# Designing a minibinder against a Paenibacillus DUF1433 protein

The target is a DUF1433 domain-containing protein from Paenibacillus, and the sequence shown may be just one domain of it.

Target sequence: MPNQDKIIEQATEIGQQYFINQYNTEVEFTDHKFMPKDLSHNVSLNGYVQDDKETEISILIDYNTFKVQTAIVPKELLKQKKK

Starting binder, 94 residues: DEELEKLLEKPLSKKQQKVAKELLNEFVQKNVGKEVVVEMPEDIPFTLSDSLALIFMNSPEGSLDSPKDIKRFEKTFNKFLKKVLAADGEDDDN

Predicted starting complex, target first:
């Protein structure tokens, strides 16, 4: 069985870096959810923008490749995205 | 089972990906909030498995603990799937 704690730790680093790289934004993740194993190899991380707990974000990461698959972001963060 | 896994991992066409992104944004805005959008990295092929995971994670029926919740989830995903797959068949011919 995969070690979920290790997966969560690594996914957290990937997700935090994704938001810095894409939106110049620091985030904190407060919750996670694993997809059922036979459906996909994904973990979802949920949290908020650092120092702005009302600005919630989430990210879906493939834990076999540790690549970001999708993110759910506030439309306001799109204004900070690199073009 | 093996057939399903192949379908879920198959990359979608560019047209299908566009439809999928639009439908996923509608789903997320309905279930999470109108002020959010779904973002996908440009360099990663988008698949039905990714769509399934996003729908599962953001659905009120995100638990598969009961037959009723399983049916609701299956209905939601099948509706999504039908629309995405039809995109190649209906965007048609001129």
């Amino acid at each position: 069985m995969p070690n979920q704690d290790k997966i969560i730790e690594q996914a957290t680093e990937i997700g935090q870096q994704y938001f810095i790289n894409q939106y110049n934004t620091e985030v904190e993740f407060t919750d996670h959810k694993f997809m059922p194993k036979d459906l996909s190899h994904n973990v979802s991380l949920n949290g908020y923008v650092q120092d702005d707990k009302e600005t919630e974000i989430s990210i879906l990461i493939d834990y076999n490749t540790f690549k970001v698959q999708t993110a759910i972001v506030p439309k306001e963060l799109l204004k900070q995205k690199k073009k | 089972d093996e057939e399903l896994e192949k379908l879920l991992e198959k990359p979608l066409s560019k047209k299908q990906q566009k439809v999928a992104k639009e439908l996923l944004n509608e789903f997320v805005q309905k279930n999470v909030g109108k002020e959010v959008v779904v973002e996908m990295p440009e360099d990663i092929p988008f698949t039905l498995s990714d769509s399934l995971a996003l729908i599962f994670m953001n659905s009120p029926e995100g638990s598969l603990d009961s037959p009723k919740d399983i049916k609701r989830f299956e209905k939601t995903f099948n509706k999504f799937l039908k629309k995405v797959l039809a995109a190649d068949g209906e965007d048609d011919d001129n």

The site includes a target strand running from Lys67 to Pro74, with Tyr23, Lys75, Leu78 and Lys81 nearby. A second patch takes in the target's Lys33, Met35, Pro36, Leu39 and Leu60. The starting binder pairs its own strand, Val36 to Glu39, with the target strand and lays its third helix across the second patch.

All structures and binding effects described here are computed predictions, not measurements. Each step edits the running best and is compared with it. Edited residues always belong to the binder.

## The binder's strand and third helix

Step 1 puts serine in place of Val38 and glutamate in place of Asp50, and predicted affinity decreases. Before the edits, Val38 rests on the target's Thr70 and Asp50 on its Gln69. The variant cannot be placed reliably, so its contacts are unknown. Serine may weaken the strand, being more polar than valine and less inclined to form sheets.

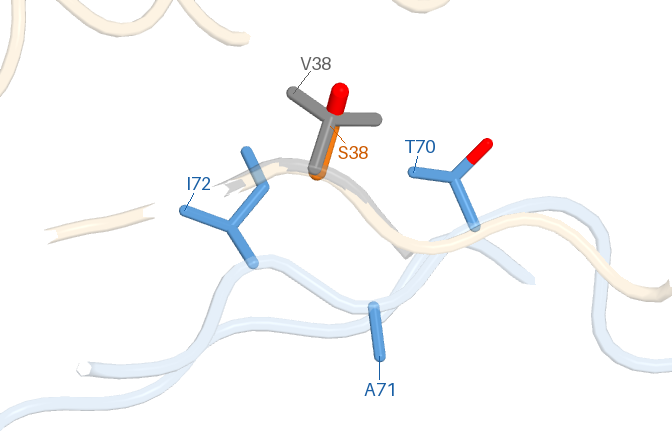
Serine in place of Val38 near the target's Thr70, Ala71 and Ile72, with the old side chain gray, the new one orange and target residues blue. Here and below, any dashes link polar atoms that lie close in one sampled model; the text follows the consensus of the predictions, so the two can differ.

Step 2 tries arginine in place of Leu52 and tyrosine in place of Phe56, and predicted binding improves. Leu52 lies against the target's Met35 and Leu39, whereas arginine hydrogen-bonds to the Leu39 backbone, a role the binder's Ser49 gives up. Tyrosine keeps phenylalanine's contacts with the target's Lys33, Met35 and Pro36. Arginine's long reach and charged tip may suit this loop. Both edits enter the running best.

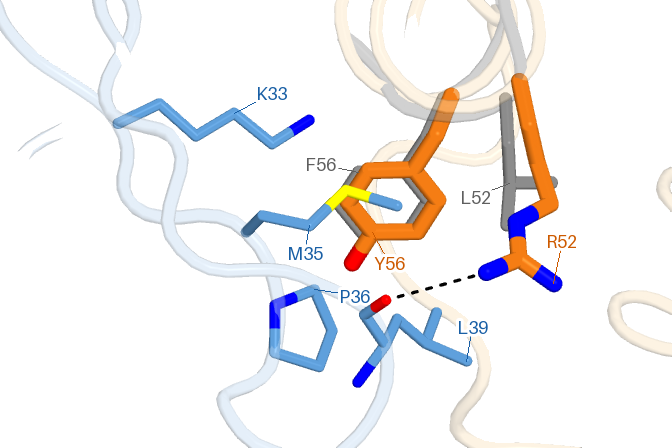
Tyrosine in place of Phe56 and arginine in place of Leu52, with the target's Lys33, Met35, Pro36 and Leu39.

When step 3 introduces isoleucine in place of both Glu39 and Ala53, predicted binding declines sharply. Glu39 hydrogen-bonds to the target's Tyr23, touches Leu78 and forms a salt bridge with Lys81. Isoleucine loses these, keeping the backbone pairing and leaning on the target's Ala71 and Val73. Ile53 extends beyond alanine's contact with target Met35 to Leu39, Ser40 and Leu60, and may be too bulky there. The running best stays.

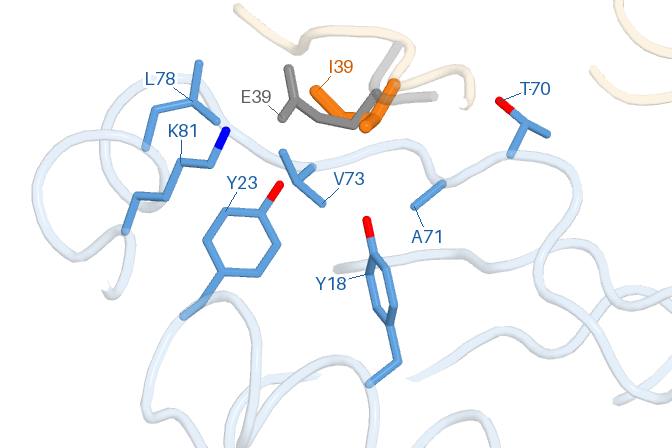
Isoleucine in place of Glu39, with the target's Tyr23, Ala71, Val73, Leu78 and Lys81.

## Along the paired strands and beside them

Following step 4, with tyrosine in place of Val36 and glutamate in place of Val37, the binder is expected to hold about as tightly as the running best. Tyr36 keeps valine's contacts with the target's Ile72 and Val73, adds Pro74 and hydrogen-bonds to the backbone of target Glu56. Glu37 preserves the backbone pairing with target Val73 and still touches Lys75 and Leu78. These positions seem tolerant, but neither edit is kept.

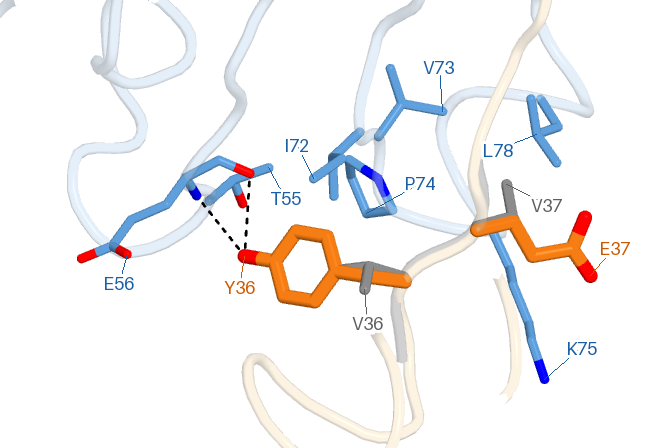
Tyrosine in place of Val36 and glutamate in place of Val37, with the target's Glu56, Ile72 to Lys75, and Leu78.

In step 5, serine in place of Glu39 and tryptophan in place of Tyr56 are predicted to make a poorer binder. Serine hydrogen-bonds to the target's Tyr18 and Tyr23 but no longer reaches Leu78 or Lys81. Tryptophan adds target Leu39 to tyrosine's contacts, while the binder's Met57 loses touch with target Lys33. The larger ring may disturb its neighbors, though the edits cannot be separated. Both are dropped.

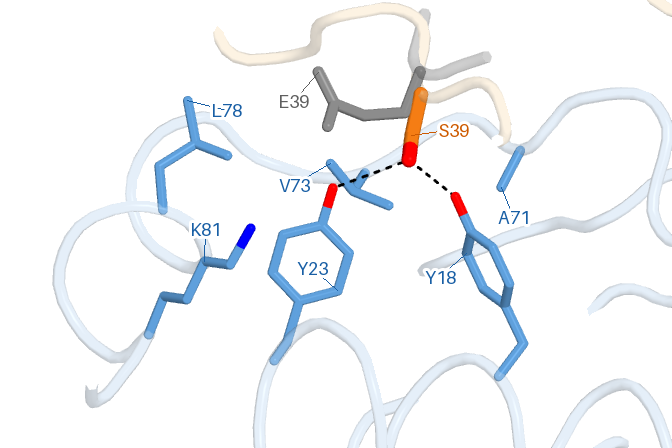
Serine in place of Glu39, with the target's Tyr18, Tyr23, Ala71, Val73, Leu78 and Lys81.

Step 6 has leucine in place of Val28 and isoleucine in place of Leu54, and predicted affinity falls far below the running best. Position 28, in the second helix, still meets the target's Ile72, and position 54 still meets its Thr70. The binder's Lys34 even gains a salt bridge to target Glu56. The contacts do not explain the loss, and the pair is set aside.

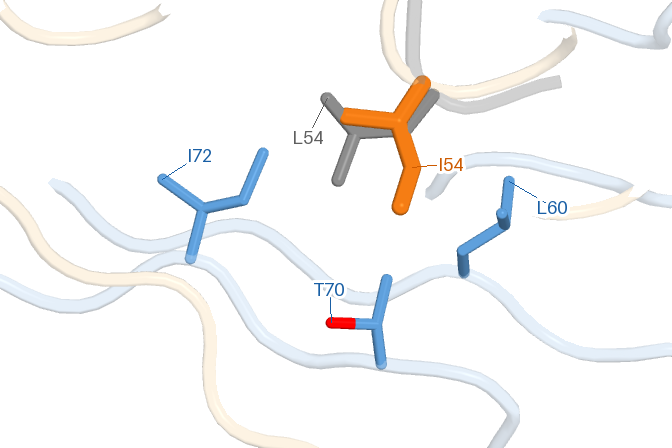
Isoleucine in place of Leu54, with the target's Leu60, Thr70 and Ile72.

For step 7, with tyrosine in place of Glu39 and isoleucine in place of Ala53, predicted binding deteriorates greatly. The variant has no dependable modelled position. Tyrosine cannot reproduce glutamate's salt bridge to target Lys81, but Ile53, over target Met35, is the edit shared with step 3 and a plausible common cause. Neither is retained.

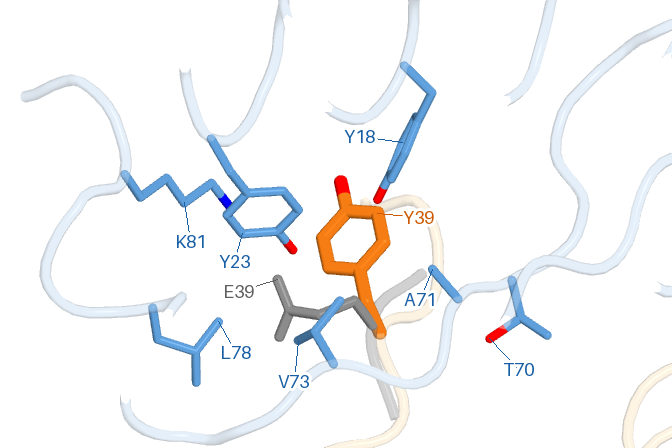
Tyrosine in place of Glu39, with the target's Tyr18, Tyr23, Val73, Leu78 and Lys81.

## The loop before the strand and the helix face

When step 8 brings in isoleucine in place of Glu35 and methionine in place of Tyr56, predicted binding declines steeply. In the running best, Glu35 pairs through its backbone with target Lys75, and Tyr56 covers the target's Lys33, Met35 and Pro36. The variant's placement is too uncertain to read. Flexible methionine may cover that patch less well than a flat ring. Both edits are discarded.

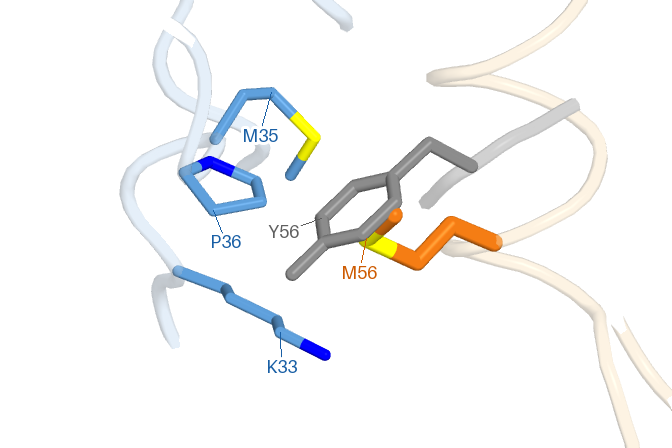
Methionine in place of Tyr56, with the target's Lys33, Met35 and Pro36.

After step 9, with isoleucine in place of Val36 and threonine in place of Asp50, the binder is expected to bind less tightly. Ile36 touches the target's Ile72 and Val73, just as valine does. Thr50 settles against target Gln69, which aspartate only grazes in the running best. The binder's Met57 loses target Lys33, but the contacts offer no clear explanation. The running best stands.

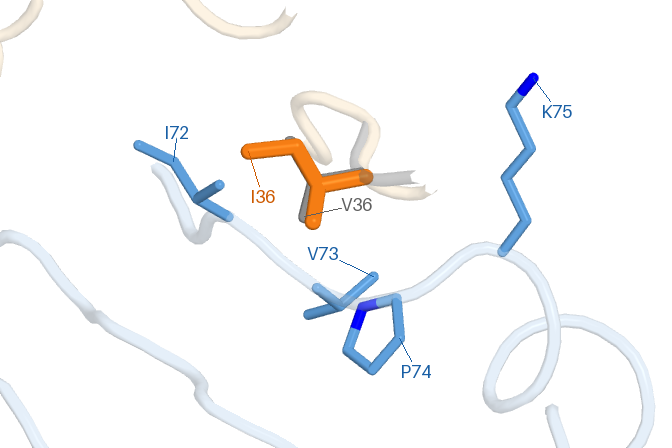
Isoleucine in place of Val36, with the target's Ile72, Val73, Pro74 and Lys75.

In step 10, glutamine in place of Ala53 and arginine in place of Asn58 are predicted to leave a poorer binder. Gln53 spreads from target Met35 to Leu39 and Leu60 and hydrogen-bonds to Ser40 and Asn42. Arg58 leans on target Ile72, which asparagine only brushes, and hydrogen-bonds to target Ser58. Meanwhile the binder's Met57 leaves the target's Lys33 and Leu60, suggesting that the added bulk shifts the helix. Neither edit stays.

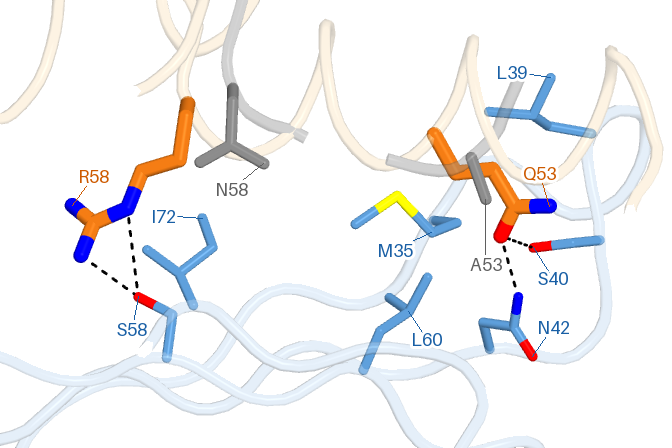
Glutamine in place of Ala53 and arginine in place of Asn58, with the target's Met35, Ser40, Asn42, Ser58, Leu60 and Ile72.

Step 11 returns phenylalanine in place of Tyr56 and adds tyrosine in place of Leu64, and predicted affinity roughly matches the running best. Phenylalanine keeps the target's Met35 and Pro36 but not Lys33. Loop residue 64 goes from skimming target Leu39 to making no lasting contact. The hydroxyl at 56 looks dispensable, which hints that Arg52 matters more in step 2. The running best is unchanged.

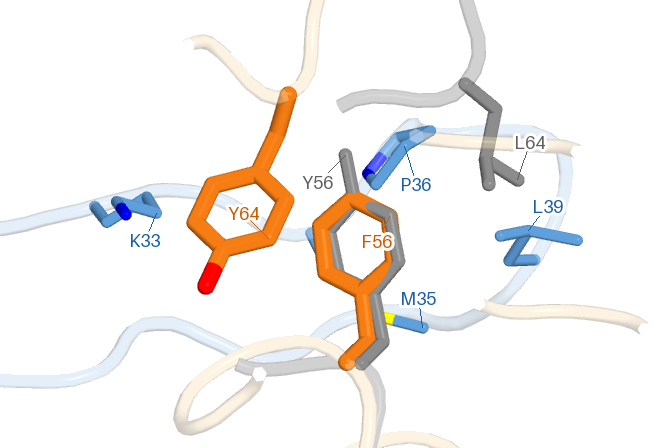
Phenylalanine in place of Tyr56 and tyrosine in place of Leu64, with the target's Lys33, Met35, Pro36 and Leu39.

## The strand's ends and nearby helix contacts

For step 12, with leucine in place of Val36 and isoleucine in place of Glu39, predicted binding stays about the same. Leu36 keeps target Ile72 and trades Val73 for Pro74. Ile39 again gives up the target's Tyr23, Leu78 and Lys81 for nonpolar contact with Ala71 and Val73, with backbone pairing intact. The salt bridge thus appears replaceable, pointing to Ile53 as the likelier problem in step 3. Neither edit is adopted.

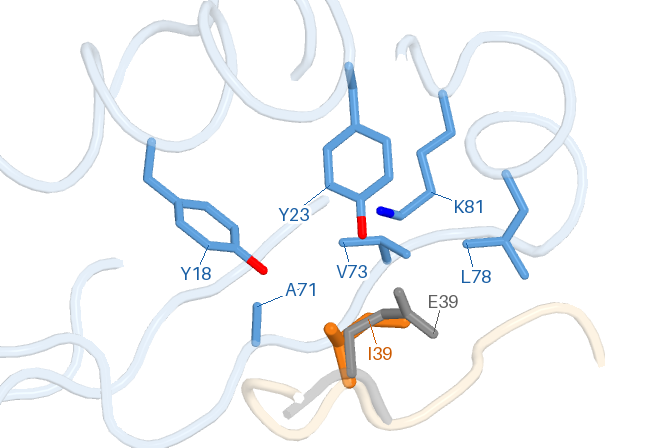
Isoleucine in place of Glu39, with the target's Tyr18, Tyr23, Ala71, Val73, Leu78 and Lys81.

When step 13 introduces proline in place of Glu35 and alanine in place of Met57, predicted binding declines. Proline keeps the backbone bond to target Lys75 and also rests against it. Met57 spans the target's Lys33, Phe34, Met35, Ser44 and Leu60, while alanine hardly reaches that surface. The cost could come from lost packing or from proline stiffening the loop. The pair is not kept.

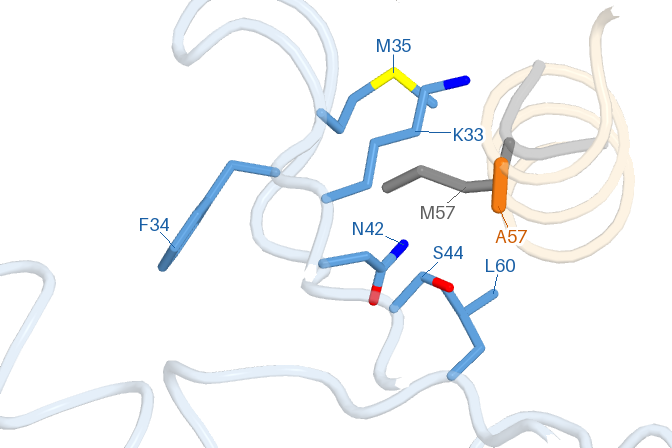
Alanine in place of Met57, with the target's Lys33, Phe34, Met35, Ser44 and Leu60.

Following step 14, with isoleucine in place of Lys34 and tyrosine in place of Glu35, the binder is predicted to hold less tightly. Position 34 goes from a glancing contact with target Lys75 to a backbone hydrogen bond, and position 35 keeps its own backbone bond there. These contacts do not account for the decline, though the loop may prefer charged side chains to greasy ones. Both edits are dropped.

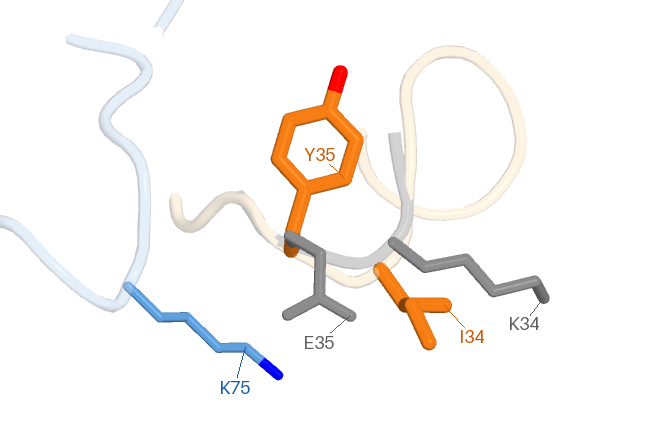
Tyrosine in place of Glu35 and isoleucine in place of Lys34, with the target's Lys75.

## The helix over the target's Met35 and Leu39

In step 15, valine in place of Ala53 and glycine in place of Asn58 are predicted to make a much poorer binder. No trustworthy arrangement of the complex emerges. Valine adds branching where alanine sits against target Met35, and glycine removes a side chain near target Ile72. Both favor helices less than the residues they replace, so either could unsettle this one. The running best remains.

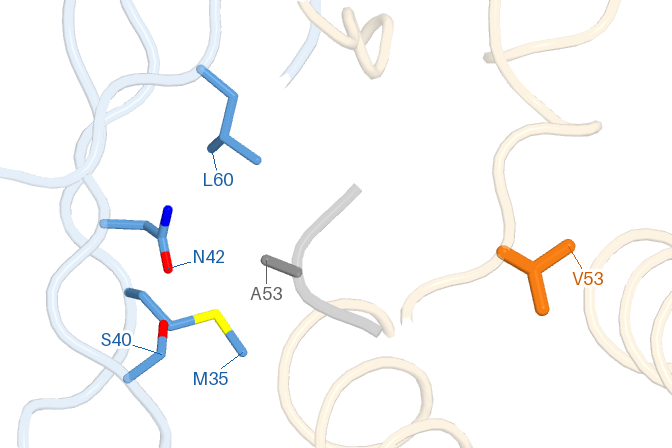
Valine in place of Ala53, laid onto the running best's pose, with the target's Met35, Ser40, Asn42 and Leu60.

Step 16 uses methionine in place of Arg52 and glutamine in place of Tyr56, and predicted affinity decreases. Methionine touches target Leu39 but cannot make arginine's hydrogen bond to its backbone, which passes back to the binder's Ser49. Glutamine keeps the target's Met35 and Pro36 but loses Lys33. Losing either arginine's bond or the aromatic ring could be responsible. Neither edit is carried forward.

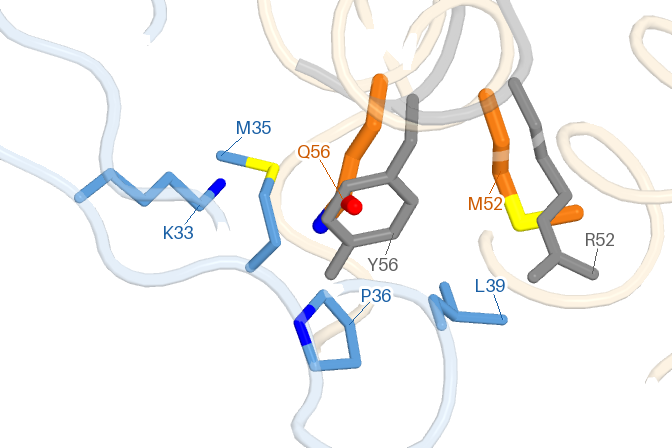
Glutamine in place of Tyr56 and methionine in place of Arg52, with the target's Lys33, Met35, Pro36 and Leu39.

For step 17, with isoleucine in place of Asp50 and alanine in place of Met57, predicted binding improves. Where aspartate scarcely meets the target, isoleucine presses against its Gln69 and Thr70, as the binder's Pro41 now does too. Ala57 retains only target Met35 from methionine's broad footprint. A nonpolar residue at 50 may seat the helix better, perhaps helped by the room alanine leaves, but neither edit is tested alone. Both enter the running best.

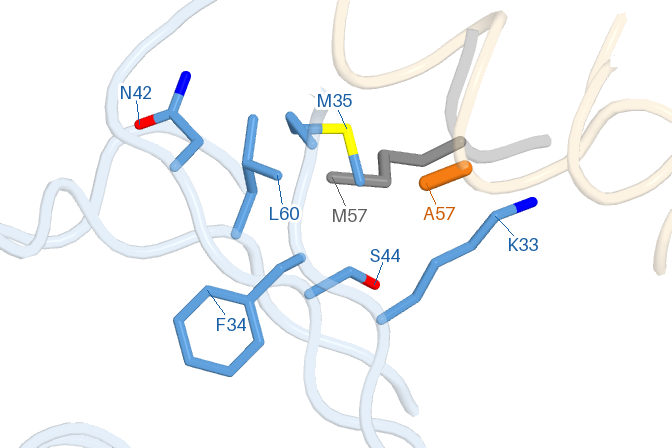
Alanine in place of Met57, with the target's Lys33, Phe34, Met35, Ser44 and Leu60.

When step 18 introduces arginine in place of Lys34 and glutamine in place of Arg52, predicted binding declines heavily. The variant cannot be positioned with confidence. Lys34 only grazes target Lys75, and arginine preserves its charge. Arg52 both lies against target Leu39 and bonds to its backbone, so shorter, uncharged glutamine is the likelier cause. The edits are not kept.

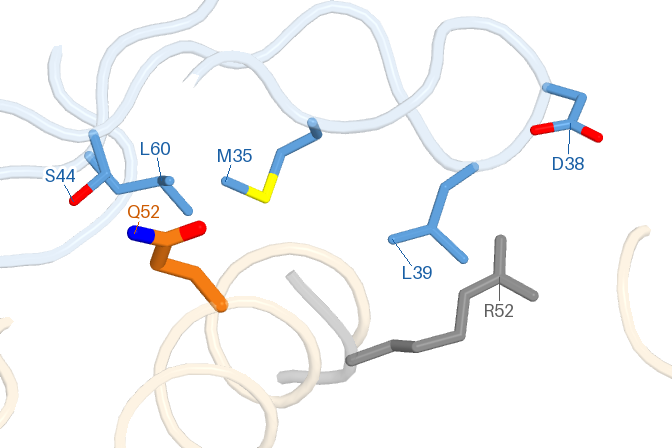
Glutamine in place of Arg52, laid onto the running best's pose, with the target's Met35, Asp38, Leu39, Ser44 and Leu60.

## What the target wants from a binder

The best design overall comes from step 17 and carries Ile50, Arg52, Tyr56 and Ala57. It is predicted to bind far better than the starting binder, with a confidently modelled interface.

Final sequence: DEELEKLLEKPLSKKQQKVAKELLNEFVQKNVGKEVVVEMPEDIPFTLSISRALIYANSPEGSLDSPKDIKRFEKTFNKFLKKVLAADGEDDDN

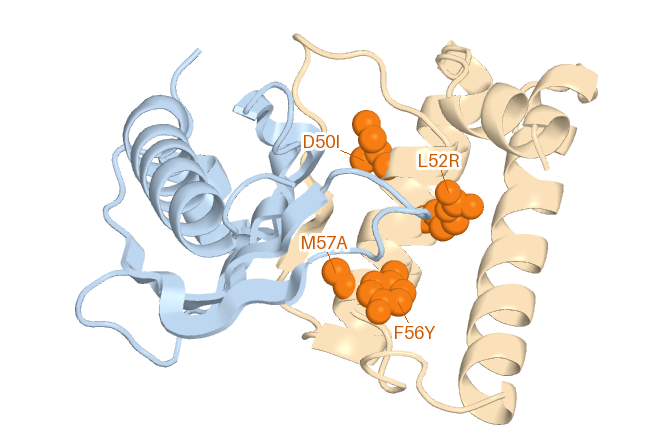
The whole final complex, with the target pale blue, the binder pale orange and side chains that differ from the start as orange spheres.

The predictions favor a binder whose residues 35, 37 and 39 pair by their backbones with the target's Lys75, Val73 and Ala71. Side chains at 36 and 37 have some latitude. Position 39 accommodates glutamate reaching the target's Tyr23 and Lys81, or isoleucine when accompanied by Leu36.

On the helix, they favor isoleucine at 50 against the target's Gln69 and Thr70, together with alanine at 57. They also favor arginine at 52 for the backbone of target Leu39, alanine at 53 over target Met35, and tyrosine or phenylalanine at 56 across Met35 and Pro36.

Although edits are only tested in pairs, the predictions argue against enlarging binder residue 53, removing Arg52, losing the ring at 56, or replacing Glu35 with a hydrophobic residue. The binder's Val28, Val38 and Leu54, which rest on the target's Ile72 and Thr70, are also best left alone.